# Shaping an Antibody Interface on a Streptomyces Hydrolase

The target is an alpha/beta hydrolase family protein from Streptomyces, and the sequence used here may be just one domain of it. The binding site consists mainly of two strands joined by a glycine-rich turn, together with a neighboring helix and loop.

Target sequence: MTAGLVGVVLWQNSYDMDEQRVSIRHGGHTLHGVLAVPRDGRQRHGLVVYVHGDGPVDATHDDGYKPMWETNARAGYASLSWDKPGVAGAPGNWLDQSMDDRADEAAAAIAWARARPDIDGDRIGLWGASQAGWVLP

The binder is an antibody Fv made of heavy chain (HC) and light chain (LC) variable domains.

Starting design: VH: EVQLLESGGGLVQPGGSLRLSCAASGFTFNNGFFSWVRQAPGKGLEWVSAIDGLSSKTYYADSVKGRFTISRDNSKNTLYLQMNSLRAEDTAVYYCAKELDYQPYLQFWGQGTLVTVSS VL: DIQMTQSPSSLSASVGDRVTITCRASQSIGYAVNWYQQKPGKAPKLLIYAADNLASGVPSRFSGSGSGTDFTLTISSLQPEDFATYYCQQGDNDPLTFGQGTKVEIK

A model of the two together, with the target as the first chain:
């Protein structure tokens, strides 16, 4: 199984989804996120939360996630990710994060998402990018 | 519809203790942070403490660490601030405020309760 | 801690004037600035969140702008009920910090 961190042949300036800048309260600092929502007229969507692999990665992985997000949007799923601490002006330093710190961030993002009226809290999945493995929603 | 009501303020001598309460109604209690924010007479706003509604992790300003304890009773929909070792500079109106849905802004505020620390 | 520096500390203006209040953060906070109005004897009221989003029930004469370190609250046409003190606040890092306030007086 291979799910590409970046599986896109062409980069687009416009995608078939609505992108929103979002802020997620996390203890100690705020996560600077992007939420991509389908344009399918539905009131509520499932969600895929994207957790970055190693390195200084911003919310969209330099727009590398957007083709995957568009594919998910066409299947009726929203997508969410955020800048690592210290990246793209976000507070903190990703080099200081433990795996527990990253899990706490994801938990805060999920709690935030469940509170939104446009997200179906019962259909939230995680996608993890790494040098070695992938999970598709 | 959302209401926050503080109580427990009063006059106390330096070194004394008070417990403030904030009764909450009209919202889903489990998402976002509760905060205490204070305002000394004629001065600006100072964030004091917060508690995460889901994890119950607590956060404090350096000026109150070790002296103040924030807590919640979910069965009573009530936020507390236990204030020990009070000092004159703790004199302020104490507001209870609610961040909603893990958004980093204080959308709902109580009316405040005055704490005066004076000999 | 992130210091928020407001300017000016006070101002006087006439009904109908355009009023601008600025706030500078001691480090980049992205868009994580909020603005509050406080009238004497009352709790603060949220006006603007995340730099430029108008809170529910707030008149459209209020607007916010900026990113990074420099932020502005604008009242396009000052009304008598806008007599108040205005605070900026950063929501990016604990401790959450407020500017010192700007008192707006109406002539």
């Amino acid at each position: 199984m291979t799910a590409g961190l970046v599986g896109v042949v062409l980069w687009q300036n416009s995608y078939d989804m609505d992108e929103q800048r979002v802020s997620i309260r996390h203890g100690g600092h705020t996560l600077h996120g992007v939420l991509a929502v389908p344009r399918d007229g539905r009131q509520r969507h499932g969600l895929v939360v994207y957790v970055h692999g190693d390195g200084p990665v911003d919310a969209t992985h330099d727009d590398g996630y957007k083709p995957m997000w568009e594919t998910n949007a066409r299947a009726g799923y929203a997508s969410l990710s955020w800048d690592k601490p210290g990246v793209a002006g976000a507070p903190g330093n990703w080099l200081d994060q433990s795996m527990d710190d990253r899990a706490d961030e994801a938990a805060a993002a999920i709690a935030w998402a469940r509170a939104r009226p446009d997200i179906d809290g019962d259909r939230i999945g995680l996608w993890g990018a790494s040098q070695a493995g992938w999970v598709l929603p | 519809e959302v209401q926050l009501l503080e109580s427990g303020g009063g006059l106390v001598q330096p070194g004394g203790s008070l417990r403030l309460s904030c009764a909450a109604s009209g919202f889903t209690f489990n998402n976002g942070f509760f905060s205490w924010v204070r305002q000394a007479p004629g001065k600006g706003l100072e964030w004091v403490s917060a508690i995460d509604g889901l994890s119950s992790k607590t956060y404090y300003a350096d000026s109150v660490k070790g002296r103040f304890t924030i807590s919640r009773d979910n069965s009573k929909n009530t936020l507390y601030l236990q204030m020990n070792s009070l000092r004159a500079e703790d004199t302020a109106v104490y507001y209870c405020a609610k961040e909603l849905d893990y958004q980093p802004y204080l959308q709902f505020w109580g009316q405040g309760t005055l704490v005066t620390v004076s000999s | 801690d992130i210091q928020m520096t407001q300017s000016p500390s006070s101002l006087s203006a006439s009904v109908g004037d355009r009023v601008t209040i600025t706030c500078r953060a001691s480090q980049s906070i992205g868009y994580a600035v909020n603005w509050y109005q406080q009238k004497p004897g009352k709790a603060p009221k949220l006006l603007i969140y995340a730099a430029d989003n108008l809170a529910s029930g707030v008149p459209s004469r209020f607007s916010g702008s900026g990113s990074g370190t420099d932020f502005t609250l604008t009242i396009s046409s000052l009304q008598p009920e806008d007599f108040a003190t205005y605070y900026c606040q950063q929501g990016d890092n604990d401790p959450l910090t407020f500017g010192q306030g700007t008192k707006v007086e109406i002539k």

Binder residues carry an HC or LC label, and unlabeled residues belong to the target. Numbering is sequential along each chain and follows no antibody scheme. All structures and binding effects described here come from computation, not measurement.

In the starting model, the HC loops gather around Arg25 and reach the helix at Ala111, Trp112 and Ala115. The third LC loop, CDR-L3, runs alongside Gly28 and Thr30, forming backbone hydrogen bonds. Each trial makes one substitution in the parent sequence, meaning the best design so far.

## CDR-L1 at Arg21

Trial 1 changes LC tyrosine 31 to arginine, and the variant is predicted to tie roughly with the parent sequence on affinity. The tyrosine rests against Arg21, whereas the arginine finds no lasting partner, perhaps because like charges repel. The ring's contact appears to contribute little, and the parent sequence is kept.

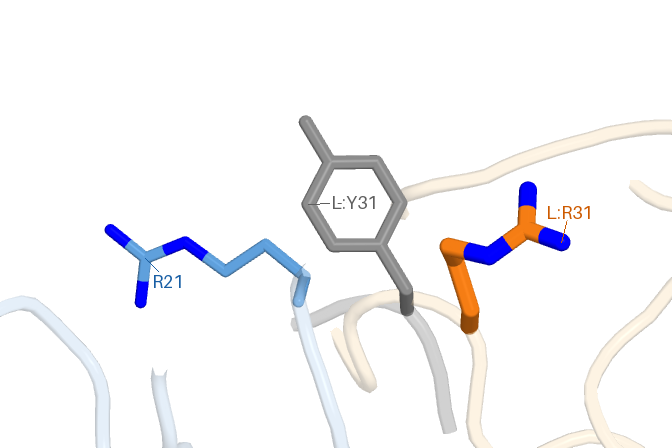
LC tyrosine 31 to arginine, with the old side chain in gray, the new one in orange and the target's Arg21 in blue. The close-ups each come from a single predicted structure, whose polar contacts are dashed; some don't hold up in repeat predictions, and the text doesn't count them.

## The HC loops at the turn and helix

Trial 2 changes HC tyrosine 59 to leucine, and the predicted result is a large setback. In the parent sequence, this CDR-H2 tyrosine lies against Gly27. Glycine leaves its backbone exposed, and a flat ring may cover that surface better than a shorter, branched leucine. The variant cannot be placed reliably on the target, so this explanation is tentative. The tyrosine stays.

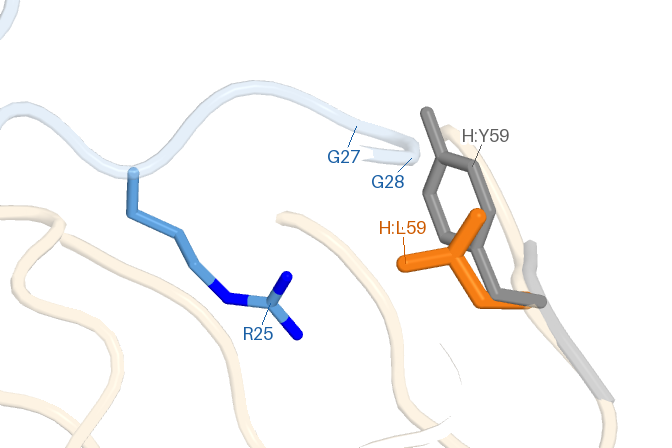
HC tyrosine 59 to leucine, overlaid on the parent sequence's pose near Arg25, Gly27 and Gly28.

In trial 3, changing HC phenylalanine 33 to aspartate seems to do little to predicted affinity. The CDR-H1 phenylalanine touches Arg25 and Gly27, while the aspartate stays against Gly27 and hydrogen bonds to its backbone. The binder shifts, gaining a hydrogen bond from HC Asp52 to His26 but losing two CDR-L3 backbone bonds to Gly28 and Thr30. Gains and losses plausibly cancel, and the substitution is set aside.

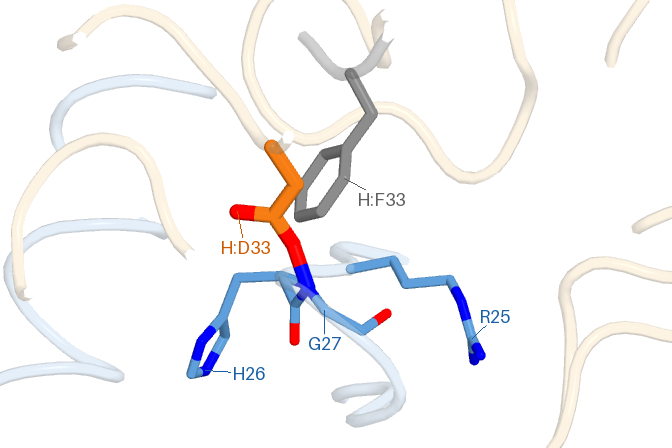
HC phenylalanine 33 to aspartate, beside Arg25, His26 and Gly27.

Trial 4 changes HC tyrosine 102 to glycine, and modeling suggests that the binder loses affinity. This CDR-H3 tyrosine links two parts of the site, pairing its backbone with that of Arg25 while nestling against Arg25, Ala111 and Trp112. Glycine removes the ring and probably loosens the loop, although the variant gives no dependable bound structure to confirm this. The tyrosine is retained.

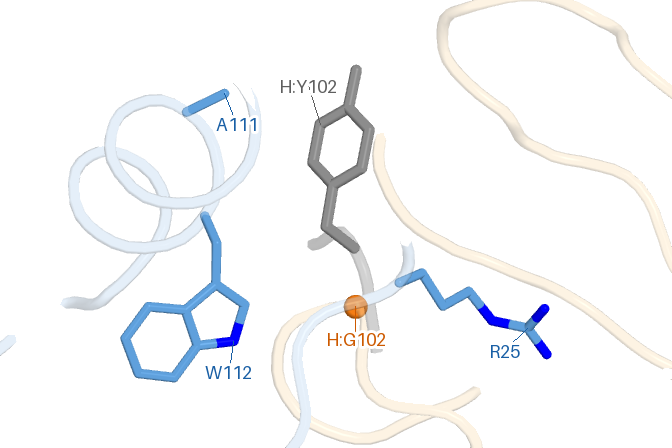
HC tyrosine 102 to glycine, with Arg25, Ala111 and Trp112.

Trial 5 changes HC glutamine 103 to glutamate, which comes out about level with the parent sequence in computed affinity. The glutamine only grazes Ser23, Arg25 and Trp112. Glutamate leans on Trp112, hydrogen bonds to it and forms a salt bridge with Arg116. Elsewhere, the bridge from HC Lys57 to Asp104 disappears, as does a hydrogen bond from LC Asp94 to Gly28. The new contacts may merely replace the old, and the substitution is not adopted.

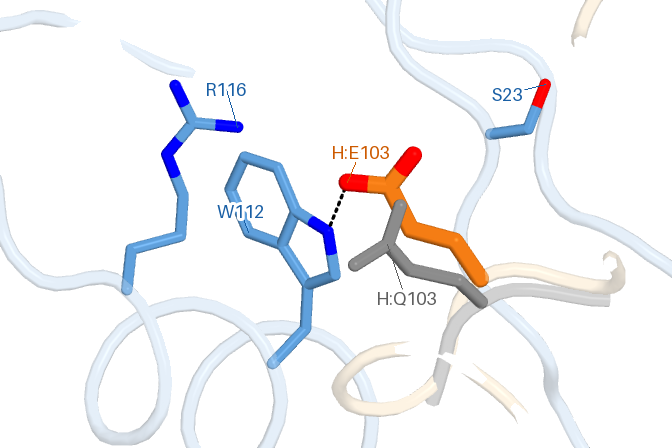
HC glutamine 103 to glutamate, near Ser23, Trp112 and Arg116.

Trial 6, HC leucine 54 to phenylalanine, amounts to a predicted setback. The CDR-H2 leucine meets the helix at Ala111. A larger, stiffer ring may fit poorly there, but the variant's placement is too uncertain to reveal a clash. The leucine remains.

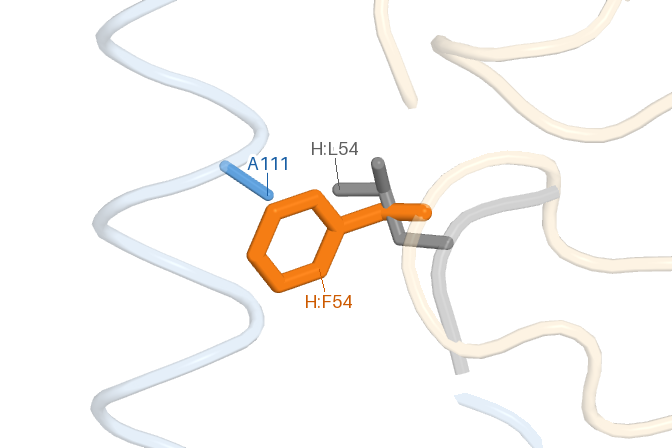
HC leucine 54 to phenylalanine, next to Ala111.

## The LC loops along the strands and turn

In trial 7, changing LC alanine 32 to valine seems to help predicted affinity greatly. The CDR-L1 alanine makes no consistent contact, but valine reaches Thr30. HC Pro104 also settles against that threonine, while HC Leu54 leaves Ala111. Valine's two extra carbons probably fill a gap where both antibody chains meet the strand. This variant becomes the parent sequence.

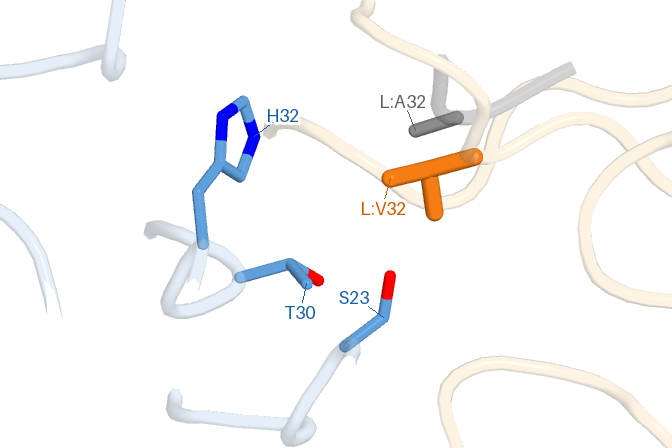
LC alanine 32 to valine, with Ser23, Thr30 and His32.

Trial 8 changes LC aspartate 94 to valine, and the modeled binder gains affinity. Valine preserves the backbone pairing and close contact with Gly28, but gives up the aspartate's second hydrogen bond there and its salt bridge with Arg25. A few HC contacts also lapse. New hydrogen bonds join HC Tyr59 to the Gly28 backbone, the LC Gly91 backbone to Arg25, and LC Asp92 to Thr30.

Burying a carboxylate means stripping away its water, and since Arg25 already has a partner in HC Glu99, a second bridge may not repay that cost. The valine is carried forward.

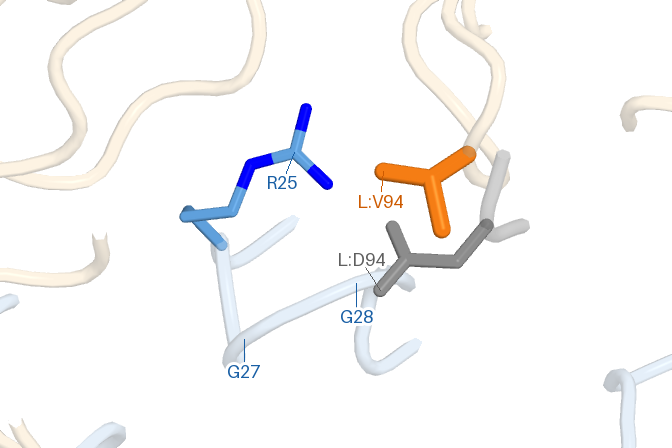
LC aspartate 94 to valine, beside Arg25, Gly27 and Gly28.

Trial 9 changes LC aspartate 52 to asparagine, for a predicted near tie with the parent sequence. The CDR-L2 aspartate forms a salt bridge with Arg21, and the neutral amide holds no steady contact. A bridge exposed to water often contributes little, which may be the case here. The parent sequence stands.

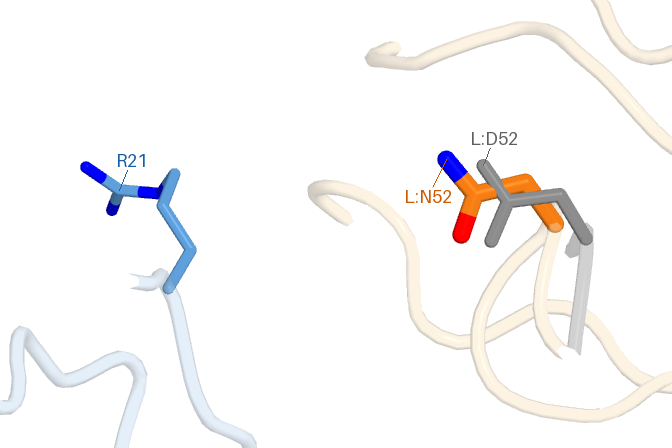
LC aspartate 52 to asparagine, near Arg21.

Trial 10, LC aspartate 92 to phenylalanine, is computed to be an essentially neutral change. The aspartate's side-chain hydrogen bonds to Thr30 and His32 give way to packing against His32 and Pro91. Both residues pair their backbone with that of Thr30, suggesting that the main chain matters more here than the side chain. The aspartate is kept.

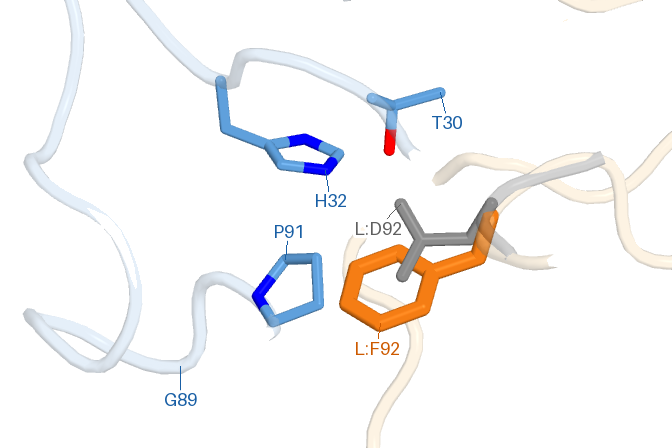
LC aspartate 92 to phenylalanine, with Thr30, His32, Gly89 and Pro91.

In trial 11, changing LC tyrosine 31 to proline appears to leave predicted affinity much as it was. Like arginine before it, proline gives up the contact with Arg21 at no clear cost. This supports the view that Arg21 is peripheral, and the parent sequence is unchanged.

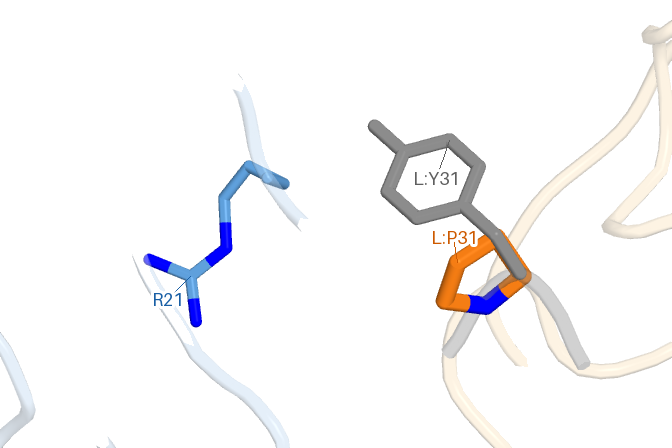
LC tyrosine 31 to proline, beside Arg21.

Trial 12 changes LC valine 94 to asparagine, and modeling indicates a loss of affinity. Asparagine keeps the Gly28 contacts and adds a hydrogen bond to Arg25, and several contacts appear elsewhere. However, HC Tyr59 lets go of Gly28, and the LC Gly91 backbone loses Arg25. Aspartate and asparagine thus both engage Arg25 and both trail valine, possibly because a polar group here disrupts a better arrangement of neighboring hydrogen bonds. The valine stays.

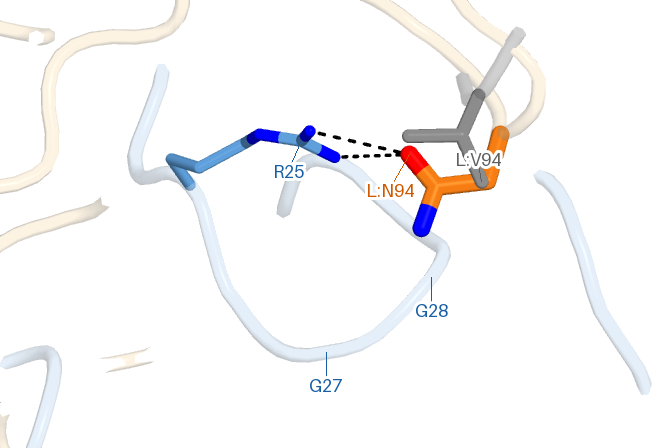
LC valine 94 to asparagine, with Arg25, Gly27 and Gly28.

Trial 13 changes LC asparagine 93 to aspartate, and the variant beats the parent sequence on predicted affinity. The asparagine only brushes Gly28, His29 and Pro91. Aspartate hydrogen bonds to His29 and rests on Pro91, probably because a carboxylate is a stronger acceptor than an amide of similar shape. Thr30 loses a hydrogen bond with LC Asp92 but recovers contacts with LC Val32 and LC Gly91 that had faded in the parent sequence. The substitution is carried forward.

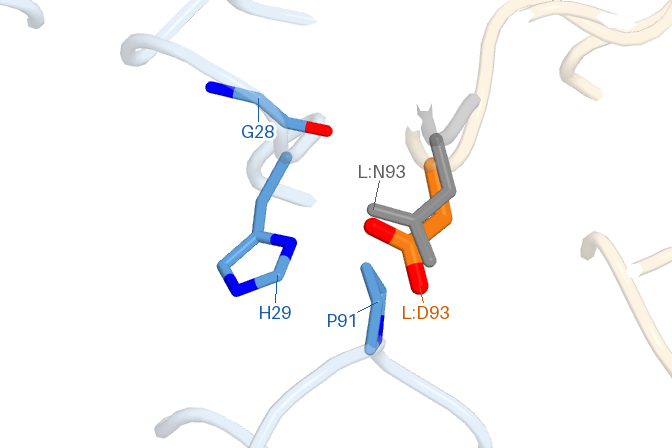
LC asparagine 93 to aspartate, near Gly28, His29 and Pro91.

## CDR-H2 beside the turn

For trial 14, HC aspartate 52 to tyrosine, the prediction is broadly neutral. The aspartate touches Gly27, while tyrosine spreads across Arg25, His26 and Gly27 and hydrogen bonds to the Arg25 backbone. HC Phe33 loses its own contact with Gly27, so the two rings may be competing for one surface. The substitution is set aside.

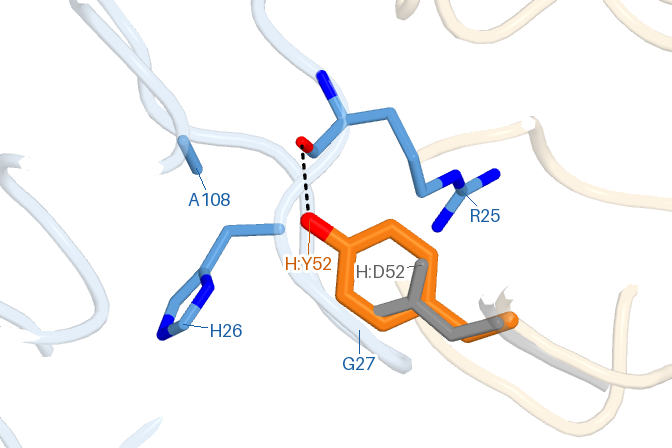
HC aspartate 52 to tyrosine, with Arg25, His26, Gly27 and Ala108.

## CDR-L1 at the edge of the site

In trial 15, changing LC isoleucine 29 to phenylalanine seems to hurt predicted affinity. Direct contacts explain little, since isoleucine scarcely reaches His32 and phenylalanine scarcely reaches Gly89. This position commonly supports CDR-L1 from within, so a bulky ring may displace its neighbors. Consistent with that, LC Val32 and LC Gly91 lose Thr30 and LC Asp92 loses Pro91, although other contacts form with Thr30 and His32. The isoleucine is retained.

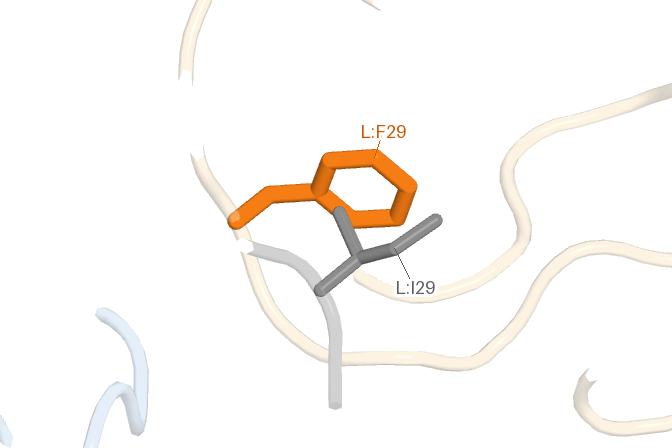
LC isoleucine 29 to phenylalanine, with no target residue close enough to be drawn.

## The whole interface

The best design is the variant from trial 13, which combines LC alanine 32 to valine, LC aspartate 94 to valine and LC asparagine 93 to aspartate. It is predicted to bind far better than the starting design, and its interface is modeled with confidence.

Final design: VH: EVQLLESGGGLVQPGGSLRLSCAASGFTFNNGFFSWVRQAPGKGLEWVSAIDGLSSKTYYADSVKGRFTISRDNSKNTLYLQMNSLRAEDTAVYYCAKELDYQPYLQFWGQGTLVTVSS VL: DIQMTQSPSSLSASVGDRVTITCRASQSIGYVVNWYQQKPGKAPKLLIYAADNLASGVPSRFSGSGSGTDFTLTISSLQPEDFATYYCQQGDDVPLTFGQGTKVEIK

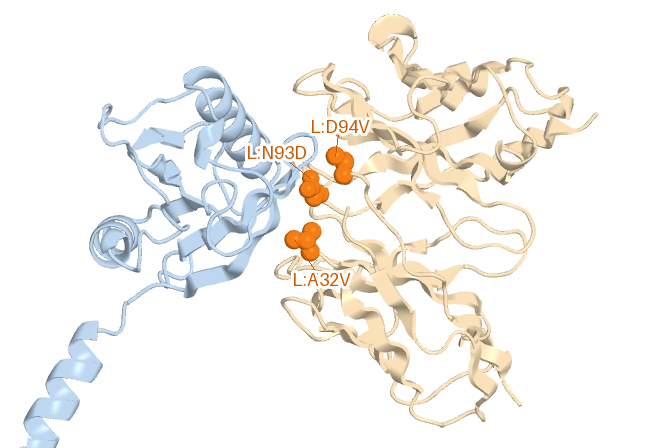
The final complex, with the target in pale blue, the binder in pale orange and the side chains that differ from the start as orange spheres.

The predictions favor a binder that follows the target closely from Arg25 to His32, with CDR-L3 backbone bonds to Gly28 and Thr30. They prefer small, branched hydrophobic side chains at LC 32 and LC 94, and a carboxylate at LC 93 facing His29. On the HC side, they favor keeping tyrosine at HC 59 over the turn, tyrosine at HC 102 between strand and helix, and leucine at HC 54. HC Glu99 supplies the salt bridge to Arg25, although no trial tests it.

The substitutions tried at LC 31, LC 52, LC 92, HC 33, HC 52 and HC 103 make little predicted difference, even when they add attractive contacts. The models argue against stripping the ring from HC 59 or HC 102, placing phenylalanine at HC 54 or LC 29, and using aspartate or asparagine at LC 94.